Q: The target is a bacterial thioredoxin: MNKNTTYTVLTDANFQQEVLEYPGPVLVAFGADWCGTCRIIEPILERLEAEYKGRIKFGKLDVYHNERTAEAYAMAKLPTLIFFKDGQVMDHIIGVASEKVIAAKLRSLL

The starting binder is a nanobody: QVQLVESGGGLVQAGGSLRLSCAASGYTSSLSEMGWYRQAPGKERELVAGIVIEDGETYYADSVKGRFTISRDNAKNTVYLQMNSLKPEDTAVYYCAAFSEGRGIKFYWGQGTQVTVSS

A model of the two together, with the target as the first chain:
Amino acid sequence: MNKNTTYTVLTDANFQQEVLEYPGPVLVAFGADWCGTCRIIEPILERLEAEYKGRIKFGKLDVYHNERTAEAYAMAKLPTLIFFKDGQVMDHIIGVASEKVIAAKLRSLL
Amino acid sequence: QVQLVESGGGLVQAGGSLRLSCAASGYTSSLSEMGWYRQAPGKERELVAGIVIEDGETYYADSVKGRFTISRDNAKNTVYLQMNSLKPEDTAVYYCAAFSEGRGIKFYWGQGTQVTVSS
């Protein structure tokens, strides 16, 4: 996942700057290194990141290492995708979803 | 609260086998995944194998595929790691790990069990 991606690695320290203060659309993937269900969406997100490069910022956050941000968004299931625009939550997907569902929500941010 | 207790570690010759067990107790109904990590001296803790509790889906680190098998006894909330064709490079402390979902996401670790593979 992290070898050939342009994902921003999000942390409790940088979330404000990289997501909330970012002017434009951001998709944040909440997951963990040890999360079998997260592995299902990983190839989907890699394809979508490549397609939307330059138009939508992609970030990932490891909830094990970033408890403050996970708590702030009431993280209760992995994976969870949260769709931001200009620092505002616009939509979310809880759990595994198809590429078509994720792509439709990405398009709605543009 | 969930407690994880590992057993089955020990000293074994290269090419041998060991079976690790991890028993989960406490509030186990919220567990979503269980699995195994290992940490060798001077190295970071790494994933070995995991199992998704709801559907039984398993996953493995590349370094152990074909040699290790994770399984679960649903009735006992116990996962097993069958380790075959052991190599000196498998020497590490093996940790049982789990996470729960629902009321936040909580991660649990066992105390670890030593596996030593002699050449």
């Amino acid at each position: 996942m992290n070898k050939n991606t342009t994902y921003t690695v999000l942390t409790d320290a940088n979330f404000q700057q990289e997501v909330l203060e970012y002017p434009g659309p951001v998709l944040v993937a909440f997951g963990a290194d040890w999360c079998g269900t997260c592995r299902i969406i990983e190839p989907i997100l890699e394809r979508l990141e490549a397609e939307y490069k330059g138009r939508i910022k992609f970030g990932k956050l490891d909830v094990y290492h970033n408890e403050r941000t996970a708590e702030a968004y009431a993280m209760a299931k992995l994976p969870t995708l949260i769709f931001f625009k200009d620092g505002q939550v616009m939509d979310h997907i809880i759990g595994v979803a198809s590429e078509k569902v994720i792509a439709a929500k990405l398009r709605s941010l543009l | 609260q969930v407690q994880l207790v590992e057993s089955g570690g020990g000293l074994v010759q290269a090419g041998g086998s060991l079976r690790l067990s991890c028993a989960a107790s406490g509030y186990t109904s919220s567990l979503s995944e269980m699995g195994w990590y290992r940490q060798a001296p001077g190295k970071e803790r790494e994933l070995v194998a995991g199992i998704v509790i709801e559907d039984g889906e398993t996953y493995y680190a590349d370094s152990v595929k074909g040699r290790f098998t994770i399984s679960r006894d649903n009735a006992k909330n116990t996962v097993y790691l069958q380790m075959n064709s052991l190599k000196p490079e498998d020497t590490a402390v093996y940790y049982c790990a789990a996470f729960s979902e629902g009321r936040g996401i909580k991660f649990y670790w066992g105390q670890g069990t030593q596996v030593t593979v002699s050449s």

How does it sit on the target?

A: Binder Tyr37, Leu47, Tyr59, Ala97 and Phe99 surround target Trp34, while Glu33 in CDR1 hydrogen-bonds to the target backbone at Gly36 and Thr37. In CDR3, Glu101 forms a salt bridge with target Lys77, Ile105 lies along the target's Met75 to Leu78 loop, and Phe107 meets target Ala32, Val63 and Tyr64. Numbering is sequential along each chain, not an antibody scheme. All structures and binding changes here are computed, not measured.

Q: Call the best design so far the parent. What does the binder substitution Gly104→Arg do?

A: Predicted affinity is essentially unchanged, so the parent stays. The CDR3 glycine only grazes target Met75 and Ala76, whereas arginine reaches target Ala74 and forms a salt bridge with Glu71. The added contacts bring no clear net benefit.

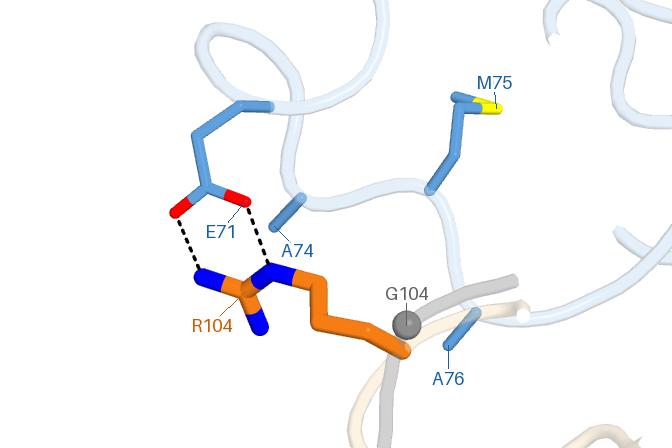
Gly104→Arg, with the old residue gray, the new one orange, and target Glu71, Ala74, Met75 and Ala76 blue. The close-ups each come from a single predicted structure, whose polar contacts are dashed; the description keeps to bonds found in a majority of the models.

Q: What about Gly50→Tyr?

A: Predicted affinity decreases sharply. This CDR2 glycine lies at the edge of target Trp34, and the mutant has no reliable modelled placement. There is probably no room for a ring.

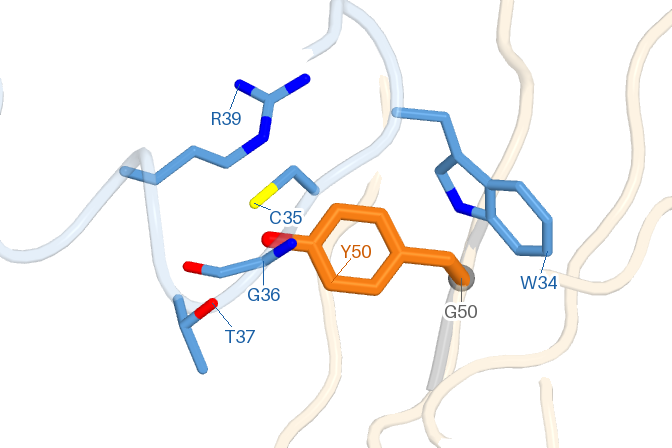
Gly50→Tyr overlaid on the parent's pose, near target Trp34, Cys35 and Gly36.

Q: And Ala97→Pro/Gly104→Arg?

A: The predicted effect is positive, and this becomes the parent. Proline in CDR3 rests against target Trp34, as alanine does, and arginine again pairs with target Glu71. Binder Ile105 gains a backbone hydrogen bond to target Met75, while binder Gly102 loses its bond to target Ala76. Since arginine alone is neutral, proline seems to contribute, by itself or with arginine, perhaps by stiffening the base of the loop.

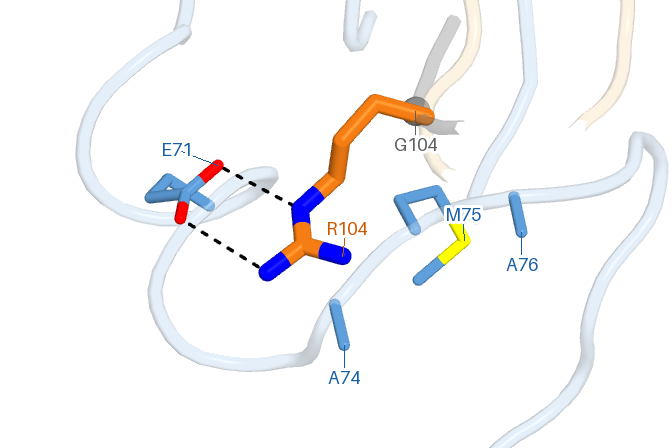
Gly104→Arg beside target Glu71, Ala74, Met75 and Ala76.

Q: How does Val52→Ile fare?

A: Predicted affinity increases, and the substitution is carried forward. This CDR2 side chain shifts its contact from target Thr37 to Gly36, although binder Glu33 gives up a hydrogen bond to that threonine. The extra carbon may fit the start of the target helix more snugly.

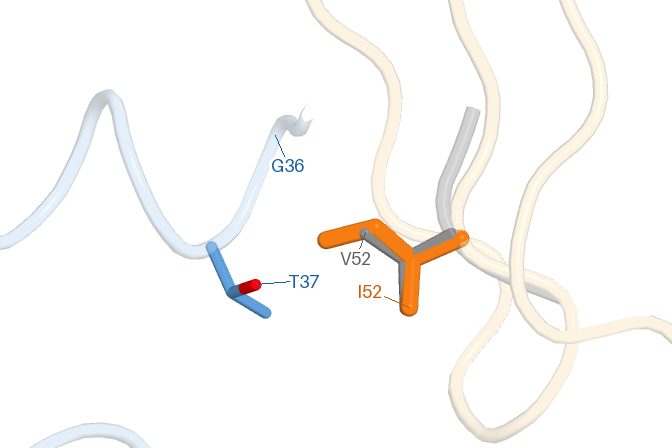
Val52→Ile beside target Gly36 and Thr37.

Q: What happens with Phe107→Leu?

A: It is predicted to destabilize the complex greatly. The parent's ring spans target Ala32, Trp34, Val63 and Tyr64. The mutant cannot be placed with confidence, but leucine is presumably too small to cover that patch.

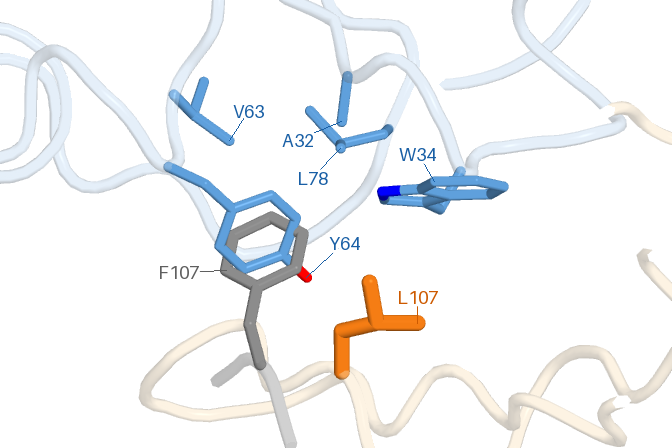
Phe107→Leu among target Ala32, Trp34, Val63 and Tyr64.

Q: And Ile105→Ser?

A: This mutant is far inferior by the score. Isoleucine nestles against target Met75, Ala76, Lys77 and Leu78. No dependable arrangement emerges with serine, whose small polar side chain probably cannot replace that nonpolar packing.

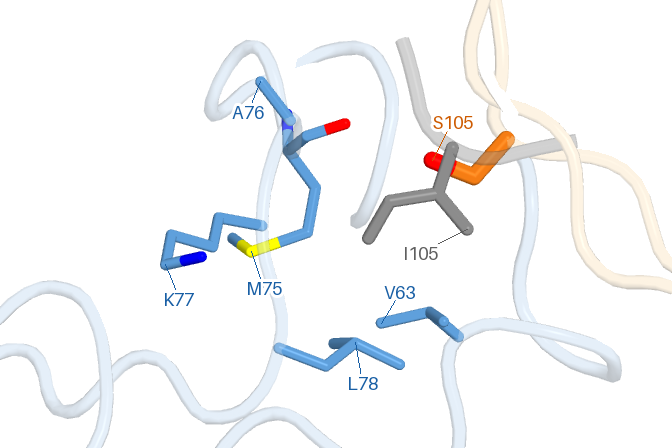
Ile105→Ser overlaid on the parent's pose, along target Met75 to Leu78.

Q: What does Pro97→Ala/Phe107→Pro do?

A: The predicted effect is strongly negative. Both parent residues touch target Trp34, and the mutant's position is uncertain. Proline at 107 removes the ring and a backbone amide hydrogen, a plausible cost, but the two substitutions cannot be separated here.

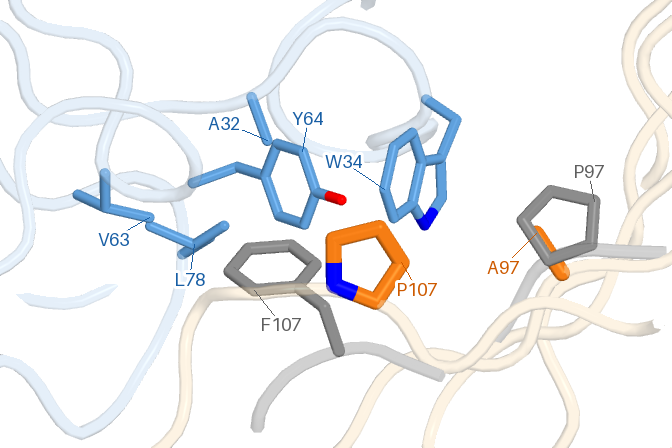
Pro97→Ala/Phe107→Pro overlaid on the parent's pose, near target Trp34, Val63 and Tyr64.

Q: How about Glu101→Ser?

A: Predicted affinity decreases steeply. Glutamate pairs with target Lys77 and hydrogen-bonds to the Leu78 backbone, whereas serine bonds to the target backbone at Ala76. Hydrogen bonds gained by binder Glu33 and Gly102 do not compensate, suggesting that glutamate's charge and reach matter.

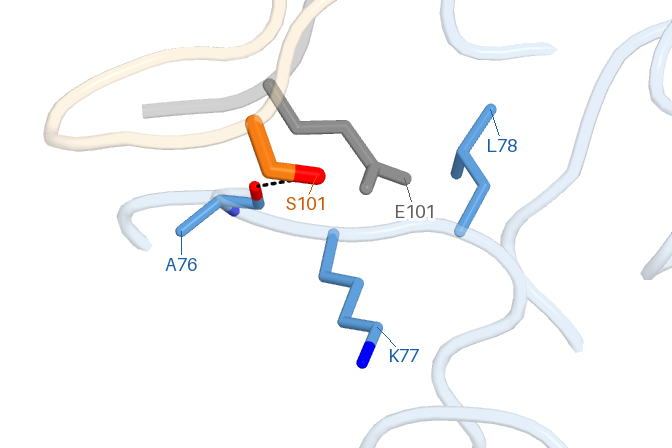
Glu101→Ser beside target Ala76, Lys77 and Leu78.

Q: And Phe107→Met?

A: By the score it is much inferior to the parent. The ring's contacts around target Trp34 and Tyr64 give way to an unresolved binding mode. Methionine, like leucine, is hydrophobic, so the patch seems to need a flat aromatic shape as well.

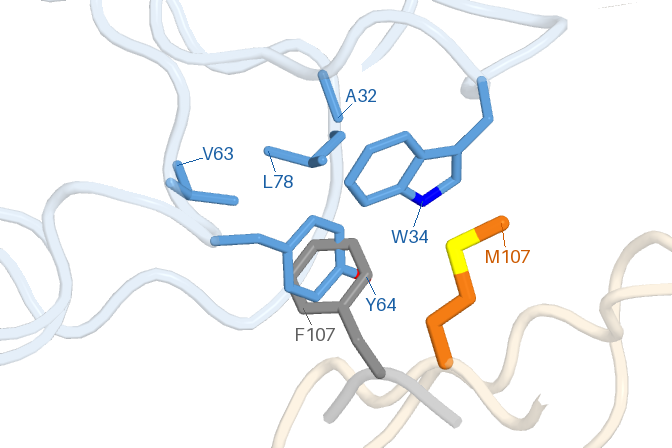
Phe107→Met among target Ala32, Trp34, Val63 and Tyr64.

Q: What is the effect of Tyr59→Arg?

A: It is predicted to destabilize the complex severely. This CDR2 tyrosine hydrogen-bonds to the backbone of target Gly36 and leans on Arg39. The mutant yields no trustworthy structure, but it would lose the ring and might place like charges together.

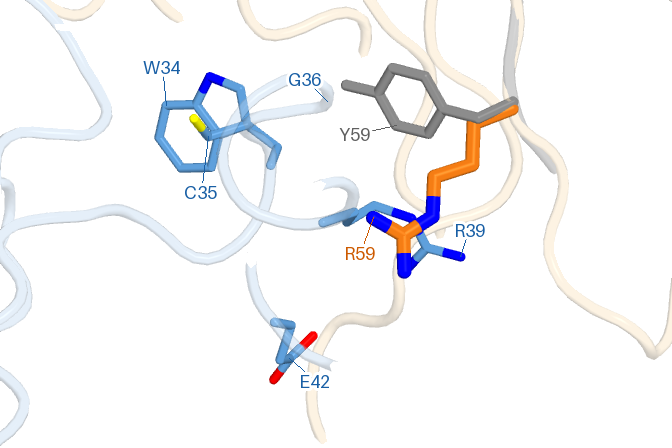
Tyr59→Arg overlaid on the parent's pose, near target Gly36, Arg39 and Glu42.

Q: What about Glu33→Gln/Arg104→Val?

A: There is a large decrease in predicted affinity. Glutamine keeps the hydrogen bond to target Gly36 but loses the one to Thr37 and the contact with Cys35. Valine merely brushes target Met75, and the salt bridge to Glu71 is gone. Binder Trp109 also loses its hydrogen bond to target Tyr64. A negative charge generally suits the backbone amides at a helix start, but either substitution could be responsible.

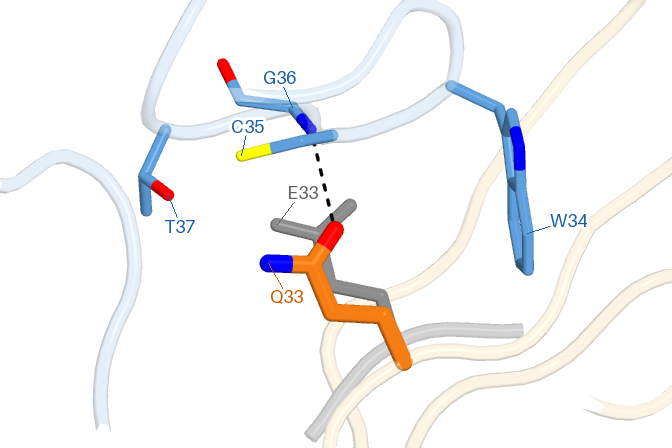
Glu33→Gln beside target Trp34, Cys35, Gly36 and Thr37.

Q: And Arg103→His/Ile105→Thr?

A: The predicted effect is very negative. Binder Arg103 hardly engages the target, while Ile105 lies closely against its Met75 to Leu78 loop. A polar group at 105 is thus the likelier cause, though with paired substitutions and no reliable placement this remains an inference.

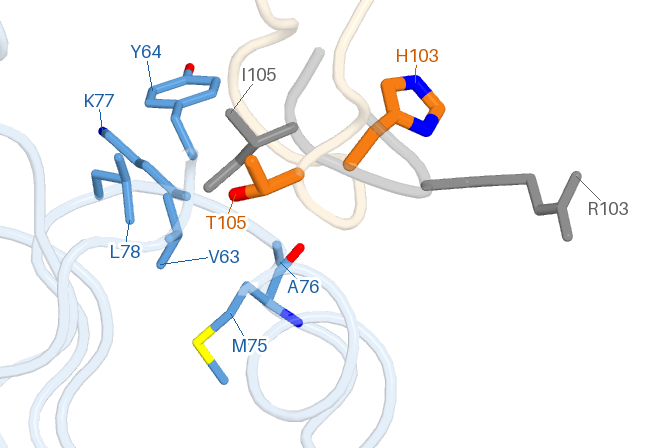
Arg103→His/Ile105→Thr near target Val63 and Met75 to Leu78.

Q: How does Phe99→Asp fare?

A: Predicted affinity decreases greatly. This CDR3 ring covers target Trp34 and Cys35, and the mutant finds no convincing fit. Aspartate would probably bury a charge against a nonpolar surface.

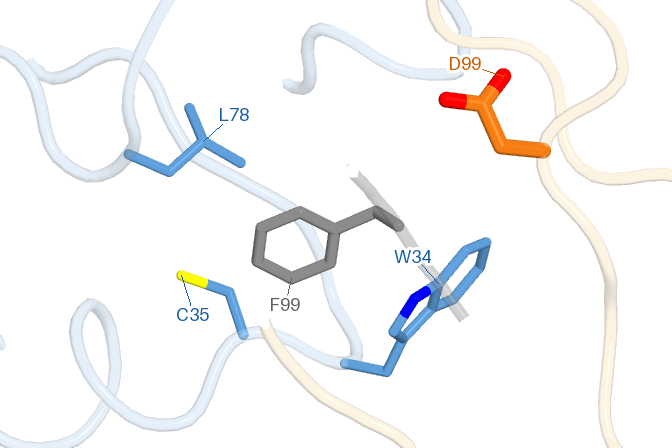
Phe99→Asp overlaid on the parent's pose, near target Trp34, Cys35 and Leu78.

Q: What happens with Ile105→Tyr?

A: The mutant is far inferior by the score. Isoleucine fits along the target's Met75 to Leu78 loop, but with tyrosine the binding geometry is unclear. Taken with serine, this suggests a nonpolar site with limited room.

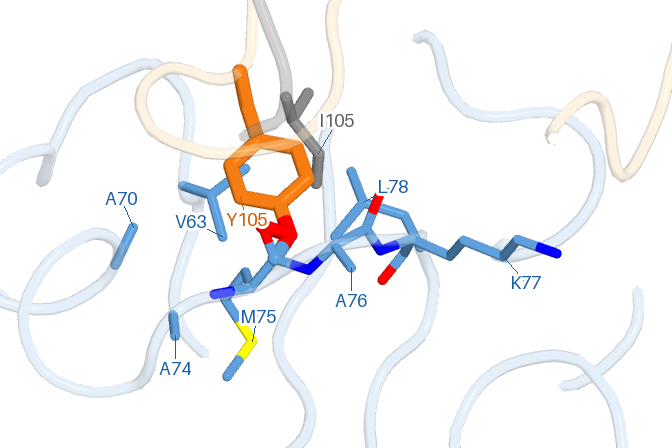
Ile105→Tyr near target Val63, Ala70 and Ala74 to Leu78.

Q: And Ile52→Asn?

A: It is predicted to destabilize the complex strongly. Isoleucine presses on target Gly36, whereas asparagine only skims Thr37. A polar amide seems a poor replacement for hydrocarbon packing at this helix end.

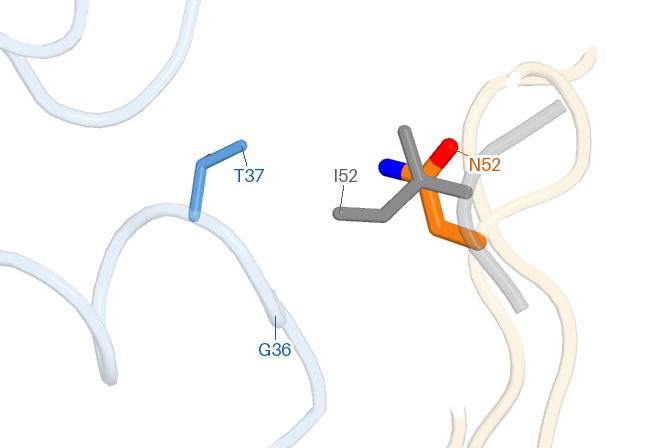
Ile52→Asn beside target Gly36 and Thr37.

Q: What does Tyr59→Glu do?

A: The predicted effect is large and negative. Tyrosine engages target Gly36 and Arg39, and although glutamate could in principle pair with that arginine, no credible complex emerges. Both charges fare badly here, so the ring and its hydroxyl are probably what count.

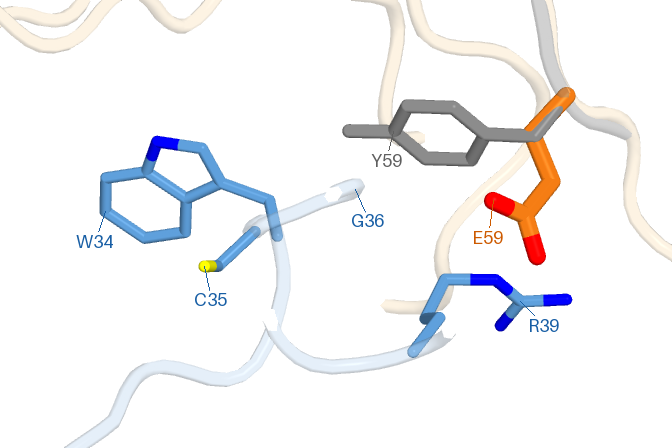
Tyr59→Glu overlaid on the parent's pose, near target Trp34, Gly36 and Arg39.

Q: How about Ile105→Val?

A: Predicted affinity increases, making this the new parent. Valine no longer packs against target Met75, but keeps the backbone hydrogen bond to it and the contacts with Ala76, Lys77 and Leu78. Binder Gly102 regains its bond to target Ala76, while binder Tyr37 loses its bonds to the target backbone at Asp33 and Trp34. A smaller side chain that is still branched and nonpolar may let the two loops settle together.

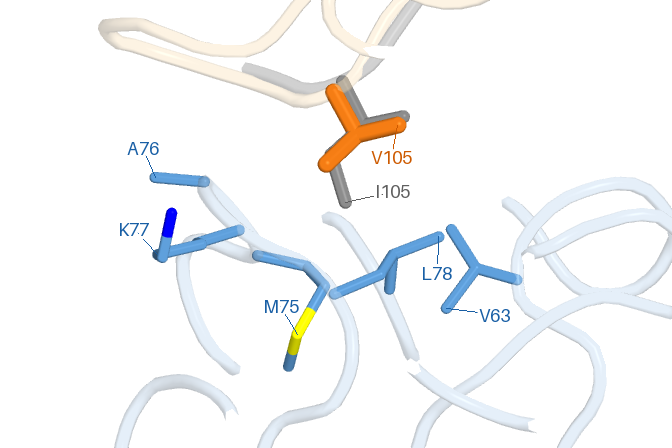
Ile105→Val near target Val63 and Met75 to Leu78.

Q: And Pro97→Ala/Gly restored by Arg104→Gly?

A: Predicted affinity decreases sharply, so the parent stays. Alanine still touches target Trp34, but glycine gives up target Ala74 and the salt bridge with Glu71. This supports the value of binder Pro97 and Arg104 together, without showing the share of each.

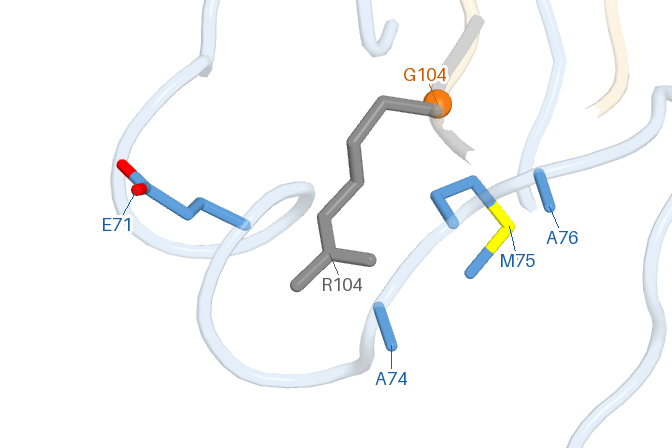
Arg104→Gly beside target Glu71, Ala74, Met75 and Ala76.

Q: Which design is best overall?

A: It carries Val52→Ile/Ala97→Pro/Gly104→Arg/Ile105→Val. It is far superior to the start by the score, and its interface is predicted with moderate confidence.

Its sequence is: QVQLVESGGGLVQAGGSLRLSCAASGYTSSLSEMGWYRQAPGKERELVAGIIIEDGETYYADSVKGRFTISRDNAKNTVYLQMNSLKPEDTAVYYCPAFSEGRRVKFYWGQGTQVTVSS

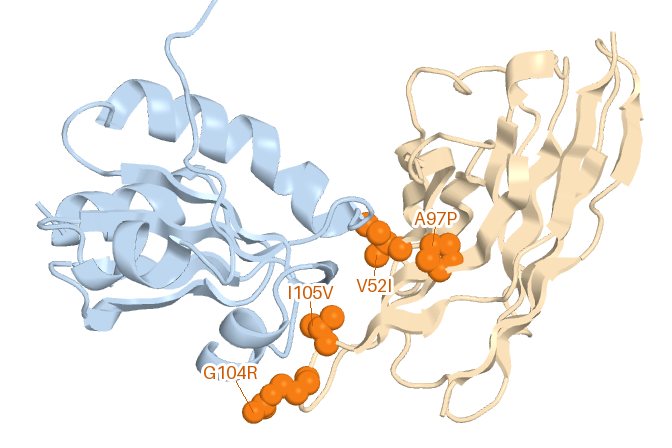
The whole final complex, with the target pale blue, the binder pale orange and the side chains that differ from the start as orange spheres.

Q: What does this target want from a binder?

A: The predictions favor a nonpolar, largely aromatic enclosure for target Trp34 and its neighbors, built from binder Tyr59, Phe99 and Phe107. Framework Tyr37, Leu47 and Trp109 add contacts, though no mutant tests them. The predictions also favor branched hydrophobic side chains of matching size: isoleucine at binder position 52 against the helix start, and valine at 105 along the target's Met75 to Leu78 loop.

Around this core, they favor binder Glu101 facing target Lys77, and binder Pro97 together with Arg104, which reaches target Glu71. Binder Glu33 looks suited to the target backbone at Gly36 and Thr37, although it is never changed alone.

They argue against bulk at binder position 50, polar residues at 52 or 105, a large ring at 105, charges at 59 or 99, and loss of the ring at 107. An added salt bridge alone does not guarantee higher predicted affinity.